# Mutating a minibinder against a fungal protein phosphatase

The starting design is a 77-residue minibinder against a serine/threonine-protein phosphatase from Agaricomycetes.

Target sequence: MALQPSFQKSLVIAGRYDAPHTLEVFLDYVCPFSAKMSLAIDSVLRPLFAPGGKYDGKVKLIFRNQVQPWHASSTLVHEAGLAVSRVAPQDFWKFSLALFKAQDEYFDIPTSTLTPLQIREKLAKLVGDAIGQDKVAAFQDTLALKSSPNGGNAVTDDLKYTIKFSRQNSIHVSPTVLWDGLVANEISSSWGEKEWKEFLEKKVTV

Starting design: GNYSDYPFKETMDMVDAAEKVADAYRALVKNGYDAKSKAAMLKLANEFKAKYGLKNLLELASDALLDQFPDFKKYVQ

Predicted starting complex, target first:
Amino acid sequence: MALQPSFQKSLVIAGRYDAPHTLEVFLDYVCPFSAKMSLAIDSVLRPLFAPGGKYDGKVKLIFRNQVQPWHASSTLVHEAGLAVSRVAPQDFWKFSLALFKAQDEYFDIPTSTLTPLQIREKLAKLVGDAIGQDKVAAFQDTLALKSSPNGGNAVTDDLKYTIKFSRQNSIHVSPTVLWDGLVANEISSSWGEKEWKEFLEKKVTV
Amino acid sequence: GNYSDYPFKETMDMVDAAEKVADAYRALVKNGYDAKSKAAMLKLANEFKAKYGLKNLLELASDALLDQFPDFKKYVQ
């Protein structure tokens, strides 16, 4: 599916943007099954699609923000991903993987006593720890609330777009995976190297 | 036990095990609730319960199975 030009440097987390096949992963940072899939993405898929990998030039991997609003923190952690997309797009996956590994700090109970500003502060600390302290000020500026009482922040429109994108494409579940625009129901968060290689061997036609 | 009390690596092993239980339940439904599929699903569910507890199974399965979770819950309690 189409990807806005502003997202190409961050949301294409592996492979060349002009690769003929497209794998899209719709992930929620606070979904345990999405976290499980993120490990296979990092250890199996990204090396396969990287320069010199078996499918170099053949498959691009697109990350799609899957906000699941029944977890109040989901919108806030996706704001953080979108802010990193703006201020340090080359570090987007490195940050995202760190957030998946820290996801329990953002679950319903641990955040039930925190304000949105306190959650953004925790996320800023994670940015510093994961991708460098030099990114923190720009990250915090990006998430700073506007003066209008209901005006959100600099990534609020990006967040609206990502939510609309999932909804208008009937994508409800995290994780959801599309191969060349079609839902691949056989794909599981339990897949490791063997399952992914078998899938790609069957599905890559060019 | 809350599954978030585990270290991340152990939590991912638990999530993987929960997905395998959910997959076995989806297969049970697809196969028309035959005895072989039921036994396979219950074996995985009982192994999960012995290692991680029923509470963690129910929490993770509710997210994995969505609309199918209420019926799954009846089988594993």

Helix 1 of the binder supplies much of the interface. F8 lies against target L39, F100 and K101, M12 against target A35, K36 and L39, and V15 against target P32 and F33. Binder D16 forms a salt bridge with target K36, and binder E19 hydrogen-bonds to target S189. From helix 3, L60 and A64 also meet target F33, while the binder's loop residue Y3 rests on target P32 and F107.

All structures and binding outcomes here are computed, and none has been checked by experiment. Each design is compared with the parent sequence, meaning the best so far, and its mutations carry forward only if it replaces that parent.

## M12I/D63S

Binder M12 sits against target A35, K36 and L39, while D63 grazes target F33. Does M12I/D63S make a better or a worse binder?

Prediction: A much worse binder. The design has no reliable placement on the target. Branched isoleucine may fit less well than flexible methionine, but either mutation could be responsible.

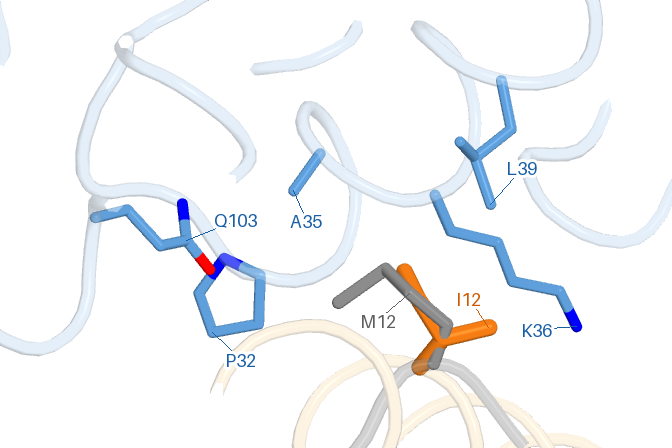
M12I, with the old side chain in gray, the new one in orange, and target residues including A35, K36 and L39 in blue. Dashes in these pictures mark polar contacts in a single prediction; the text goes by what most predictions agree on, which may be fewer bonds.

## T11R/D23Q

On binder helix 1, T11 has no lasting target contact and D23 only brushes target S188. Does T11R/D23Q gain or lose affinity?

Prediction: It gains a great deal of affinity and becomes the parent sequence. R11 forms a salt bridge with target D104, Q23 hydrogen-bonds to target S188 and S190, and binder E19 shifts its hydrogen bond from target S189 to S188. Both longer side chains plausibly help by reaching polar partners, though their shares cannot be separated.

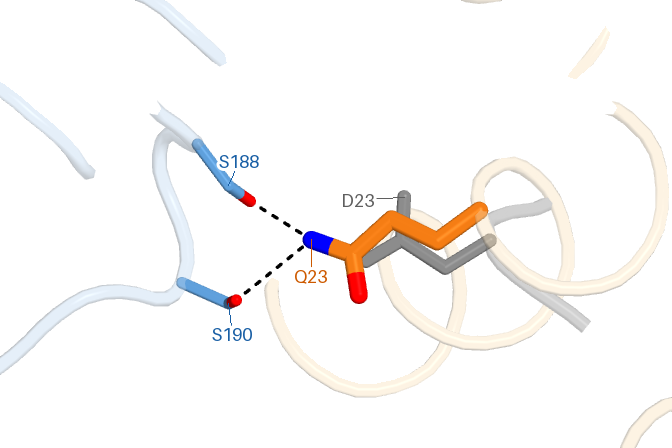
D23Q beside target S188 and S190.

## E59F

E59, on binder helix 3, makes no consistent contact with the target. What does E59F do to the strength of the complex?

Prediction: Nothing notable, so the parent stays. F59 settles on target P32 and F107, but binder S4, A18 and L66 lose contacts, which may offset the gain.

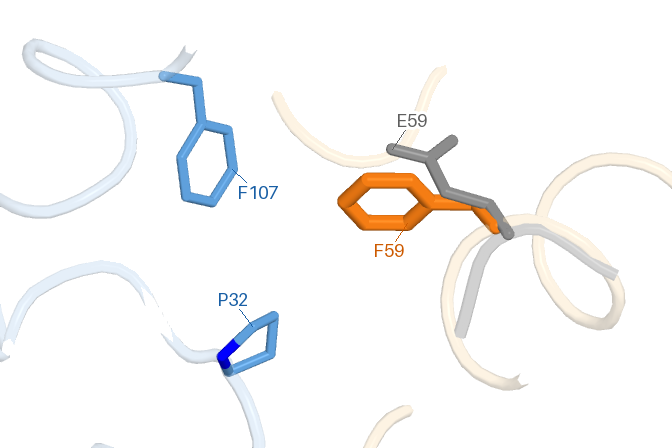
E59F with target P32 and F107.

## F8W

In the parent sequence, binder F8 leans on target L39 and K101. Would F8W be worth keeping for binding purposes?

Prediction: Not especially; binding barely changes, and F8 stays. W8 keeps both contacts and adds target A35 and F100. The site seems to accept a larger aromatic ring without rewarding it.

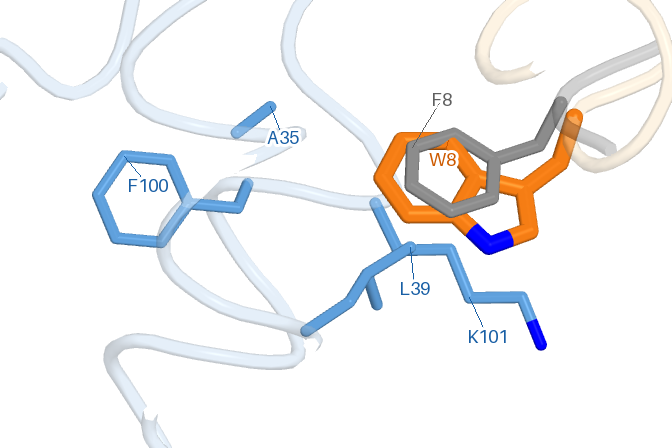
F8W among target A35, L39, F100 and K101.

## D16N/A18W

Binder D16 touches target S190 and pairs with the charge of target K36, while A18 contacts target F33. Does D16N/A18W weaken or strengthen the binder's grip?

Prediction: It weakens it greatly. N16 still touches K36 but makes no salt bridge, W18 remains on F33, and binder L66 leaves target V173. The missing charge, the bulk of tryptophan, or both could explain the loss.

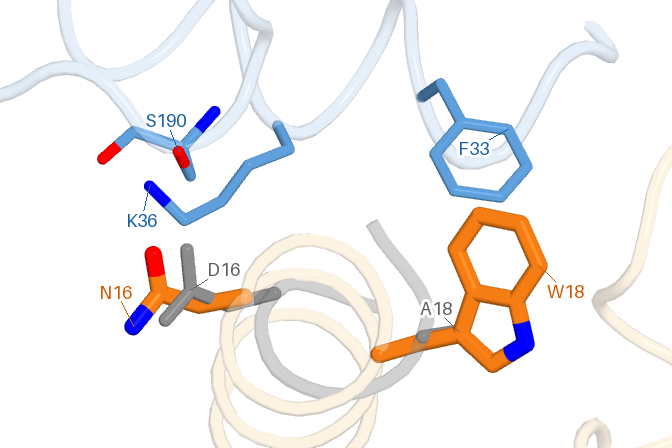
D16N/A18W with target F33, K36 and S190.

## F8R/R11D

Binder F8 rests on target L39 and K101, and R11 forms a salt bridge with target D104. Is the F8R/R11D design a better or a worse binder?

Prediction: A far worse binder, with no dependable bound arrangement. Like charges are a plausible cause, since arginine would sit near target K101 and aspartate near target D104. The aromatic ring is also gone.

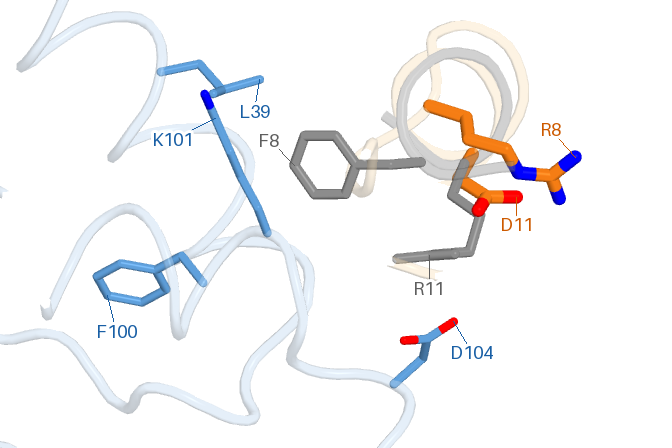
F8R/R11D with target L39, F100, K101 and D104.

## K20V

K20, on binder helix 1, makes only glancing contact with target S190. Does K20V gain or lose affinity?

Prediction: Neither; affinity is about the same, and K20 stays. V20 has no regular partner. Binder S62, D63 and D67 pick up contacts while D16 and E19 lose some, perhaps an even trade.

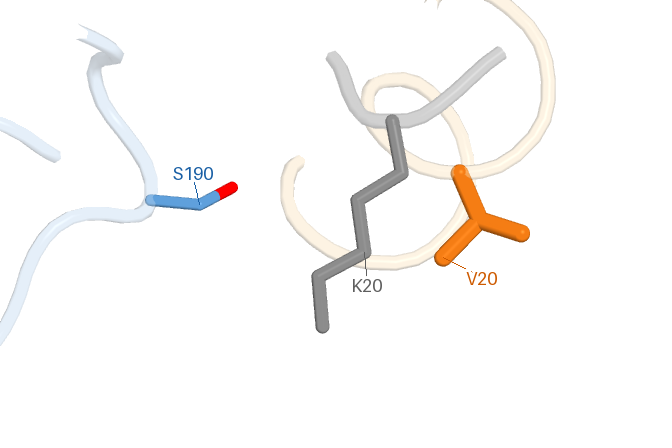
K20V and target S190.

## Y3I/L60F

Binder Y3 covers target P32 and F107, and L60 lies on target P32 and F33. What does Y3I/L60F do to the strength of the complex?

Prediction: It weakens it sharply. I3 loses P32 and only skims F107, whereas F60 keeps both partners. That points toward the missing ring at position 3, although a poor fit of the larger F60 remains possible.

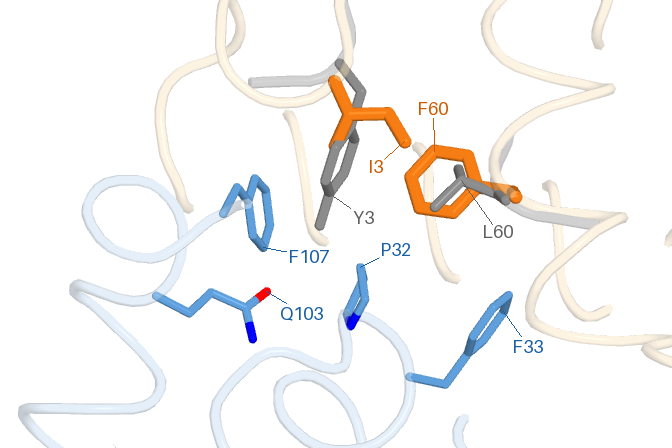
Y3I/L60F near target P32, F33 and F107.

## Y3L/M12I

Binder Y3 spans target P32 and F107, and M12 nestles against target A35, K36 and L39. Would Y3L/M12I be worth keeping?

Prediction: No, binding declines steeply. L3 holds F107 but not P32, and binder S4 and D16 each lose a contact. I12 retains methionine's partners, so the contacts suggest trouble at position 3 without clearing M12I.

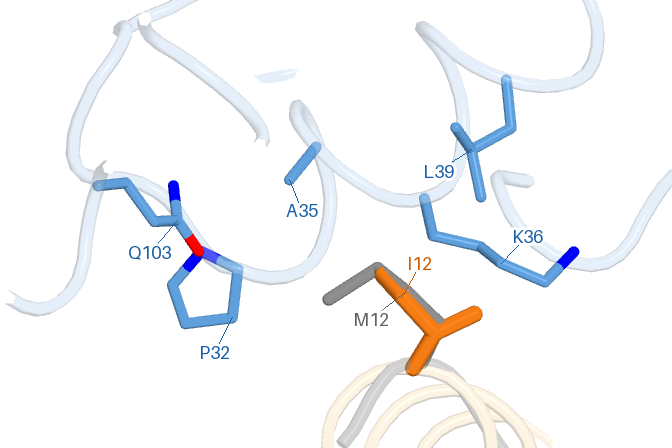
M12I with target residues including A35, K36 and L39.

## A18I

A18, on binder helix 1, presents its methyl group to target F33. Does A18I weaken or strengthen the grip?

Prediction: It strengthens it, and A18I joins the parent sequence. I18 still contacts F33, and binder F8 gains target A35. Binder E19 returns its hydrogen bond to target S189, while Q23 loses its bond to target S188. Isoleucine probably covers the F33 ring more fully than alanine, without the bulk of tryptophan.

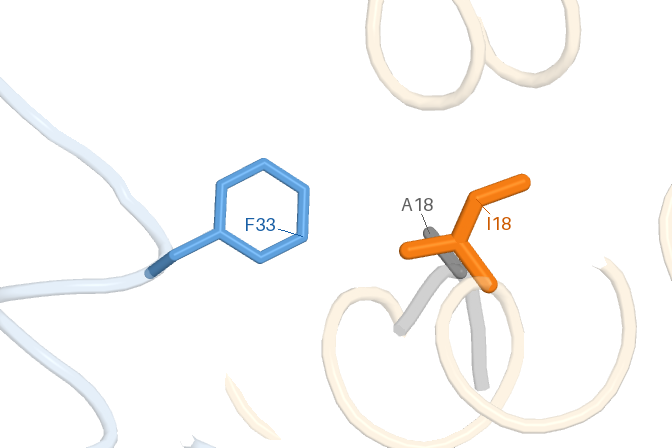
A18I beside target F33.

## E59F/D63K

On binder helix 3, E59 has no stable partner and D63 now lies against target F33. Does E59F/D63K make a better or a worse binder?

Prediction: A better binder, and both mutations enter the parent sequence. F59 meets target P32, while K63 lies along target P32 and F33 and hydrogen-bonds to target H71. Lysine's long hydrocarbon stem and polar tip appear to suit this spot. E59F alone changed little in an earlier parent, which suggests that K63 matters, by itself or together with F59.

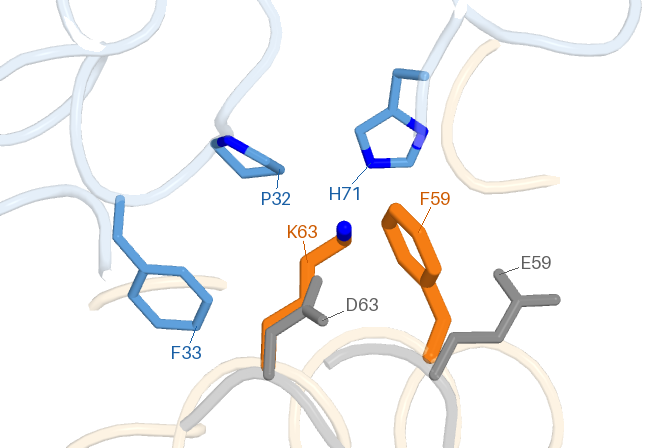
E59F/D63K with target P32, F33 and H71.

## F8Y/L60I

Binder F8 contacts target L39 and K101, and L60 contacts target P32 and F33. Does F8Y/L60I gain or lose affinity?

Prediction: It loses affinity heavily. Y8 keeps the same partners, but I60 falls out of steady contact, and binder F59, K63 and A64 all lose packing. Branching close to the backbone may unseat helix 3, though a cost from the tyrosine hydroxyl is not excluded.

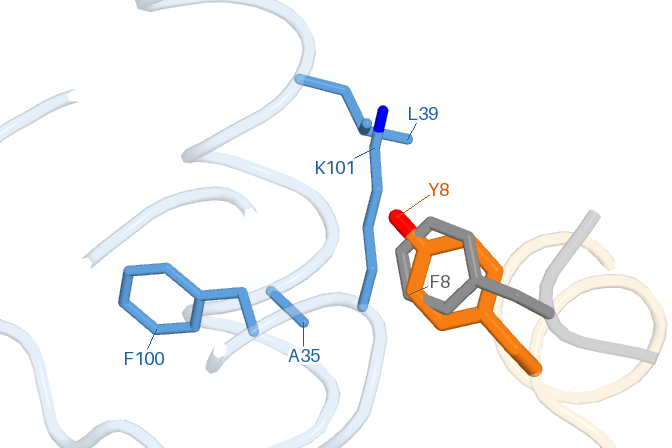
F8Y among target A35, L39, F100 and K101.

## V15Y/K63V

Binder V15 is tucked against target P32, F33 and K36, and K63 reaches target P32, F33 and H71. What does V15Y/K63V do to the strength of the complex?

Prediction: It weakens it severely, and no trustworthy bound structure emerges. Tyrosine may be too large for position 15, and a valine side chain at 63 cannot hydrogen-bond to H71.

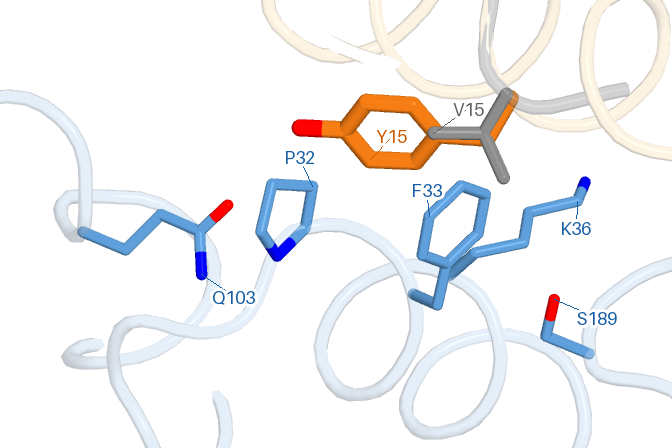
V15Y near target P32, F33 and K36.

## Y3F/F8S

Binder Y3 sits on target P32 and F107, and F8 on target L39 and K101. Would Y3F/F8S be worth adopting?

Prediction: No, binding falls by a wide margin. F3 preserves tyrosine's contacts, but S8 loses L39 and scarcely reaches K101, and binder F59 leaves target P32. Removing the large nonpolar side chain at position 8 is the likelier cause.

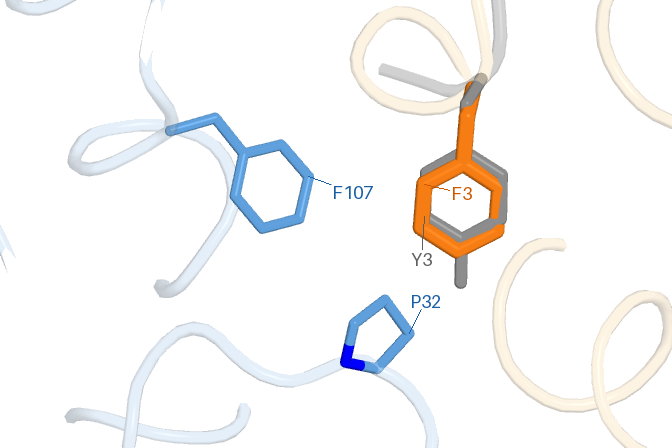
Y3F with target P32 and F107.

## E19D

Binder E19 lies against target F33 and S190 and hydrogen-bonds to target S189. Does E19D weaken or strengthen the grip?

Prediction: Neither; the grip is essentially unchanged, and E19 stays. D19 keeps those contacts and adds hydrogen bonds to S190, including its backbone. Either acid seems able to serve this serine loop.

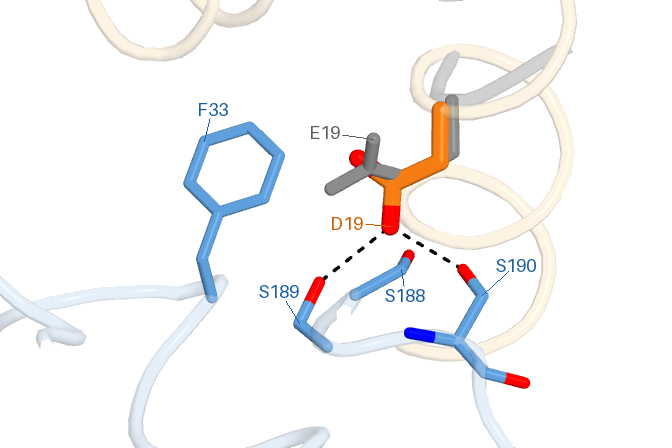
E19D with target F33, S188, S189 and S190.

## F59W/L60Y

Binder F59 touches target P32, and its neighbor L60 touches target P32 and F33. Does F59W/L60Y give a better or a worse binder?

Prediction: A much worse binder. Both new rings keep the old partners, so the contacts do not explain the result. Crowding by adjacent, enlarged side chains is one possibility.

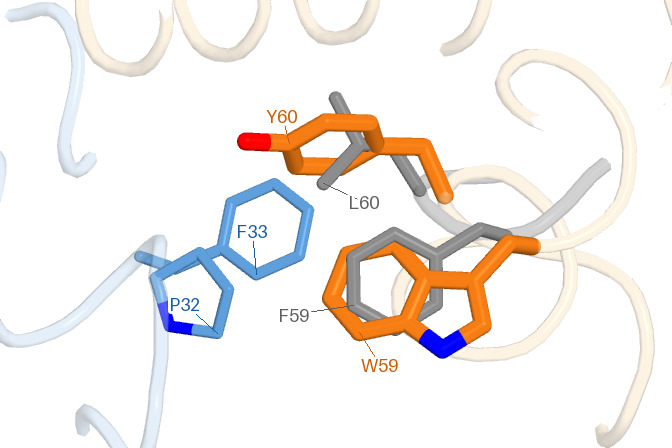
F59W/L60Y beside target P32 and F33.

## Y3L/E19H

Binder Y3 meets target P32 and F107, while E19 meets target F33, S189 and S190. Does Y3L/E19H gain or lose affinity?

Prediction: It loses a great deal of affinity. H19 reproduces glutamate's contacts, though without the negative charge. L3 keeps F107, but neither it nor binder F59 holds target P32. As in the other Y3L design, reduced coverage of that proline may contribute.

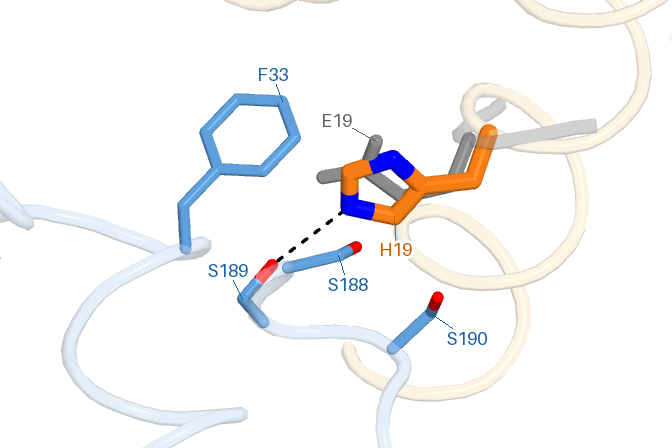
E19H with target F33, S188, S189 and S190.

## F8P/D16N

Binder F8 lies on target L39 and K101, and D16 forms a salt bridge with target K36. What does F8P/D16N do to the strength of the complex?

Prediction: It weakens it drastically, leaving the binder's position uncertain. Proline removes the aromatic ring and may distort helix 1, while asparagine lacks the charge to pair with K36.

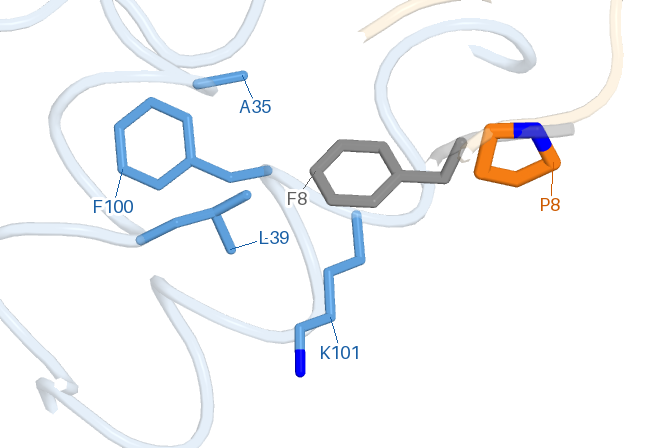
F8P with target A35, L39, F100 and K101.

## The final design and what the target wants

The best design carries T11R/A18I/D23Q/E59F/D63K. It is predicted to bind far better than the starting design, and its interface is modelled with confidence.

Final sequence: GNYSDYPFKERMDMVDAIEKVAQAYRALVKNGYDAKSKAAMLKLANEFKAKYGLKNLLFLASKALLDQFPDFKKYVQ

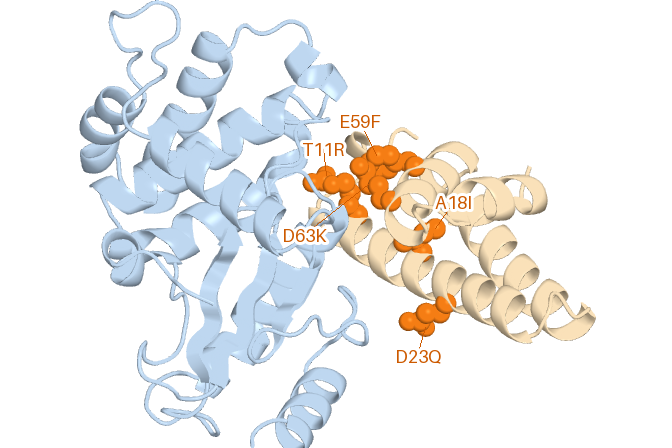
The whole final complex, with the target in pale blue, the binder in pale orange and side chains that differ from the start as orange spheres.

The predictions favor close nonpolar coverage of target P32 and F33. On the binder, that means moderately sized aliphatic side chains at V15, I18 and L60, an aromatic ring at position 3 that also reaches target F107, and a lysine at 63 that extends to target H71. The neighboring patch around target L39 takes binder M12 and an aromatic residue at position 8, where phenylalanine and tryptophan do about equally well.

Around this core, the predictions favor complementary charges, with binder R11 facing target D104 and binder D16 facing target K36. Either acid at binder position 19 suits the target's serine loop. Binder Q23 arrives with a large predicted gain, but it is not among the final design's main contacts.

The predictions argue against losing the rings at binder positions 3 and 8, removing either salt bridge, replacing L60, or putting large aromatics at 15 and 18. These warnings all come from paired mutations, so individual blame is uncertain. Extra contacts alone, as with F8W and E19D, need not improve predicted binding.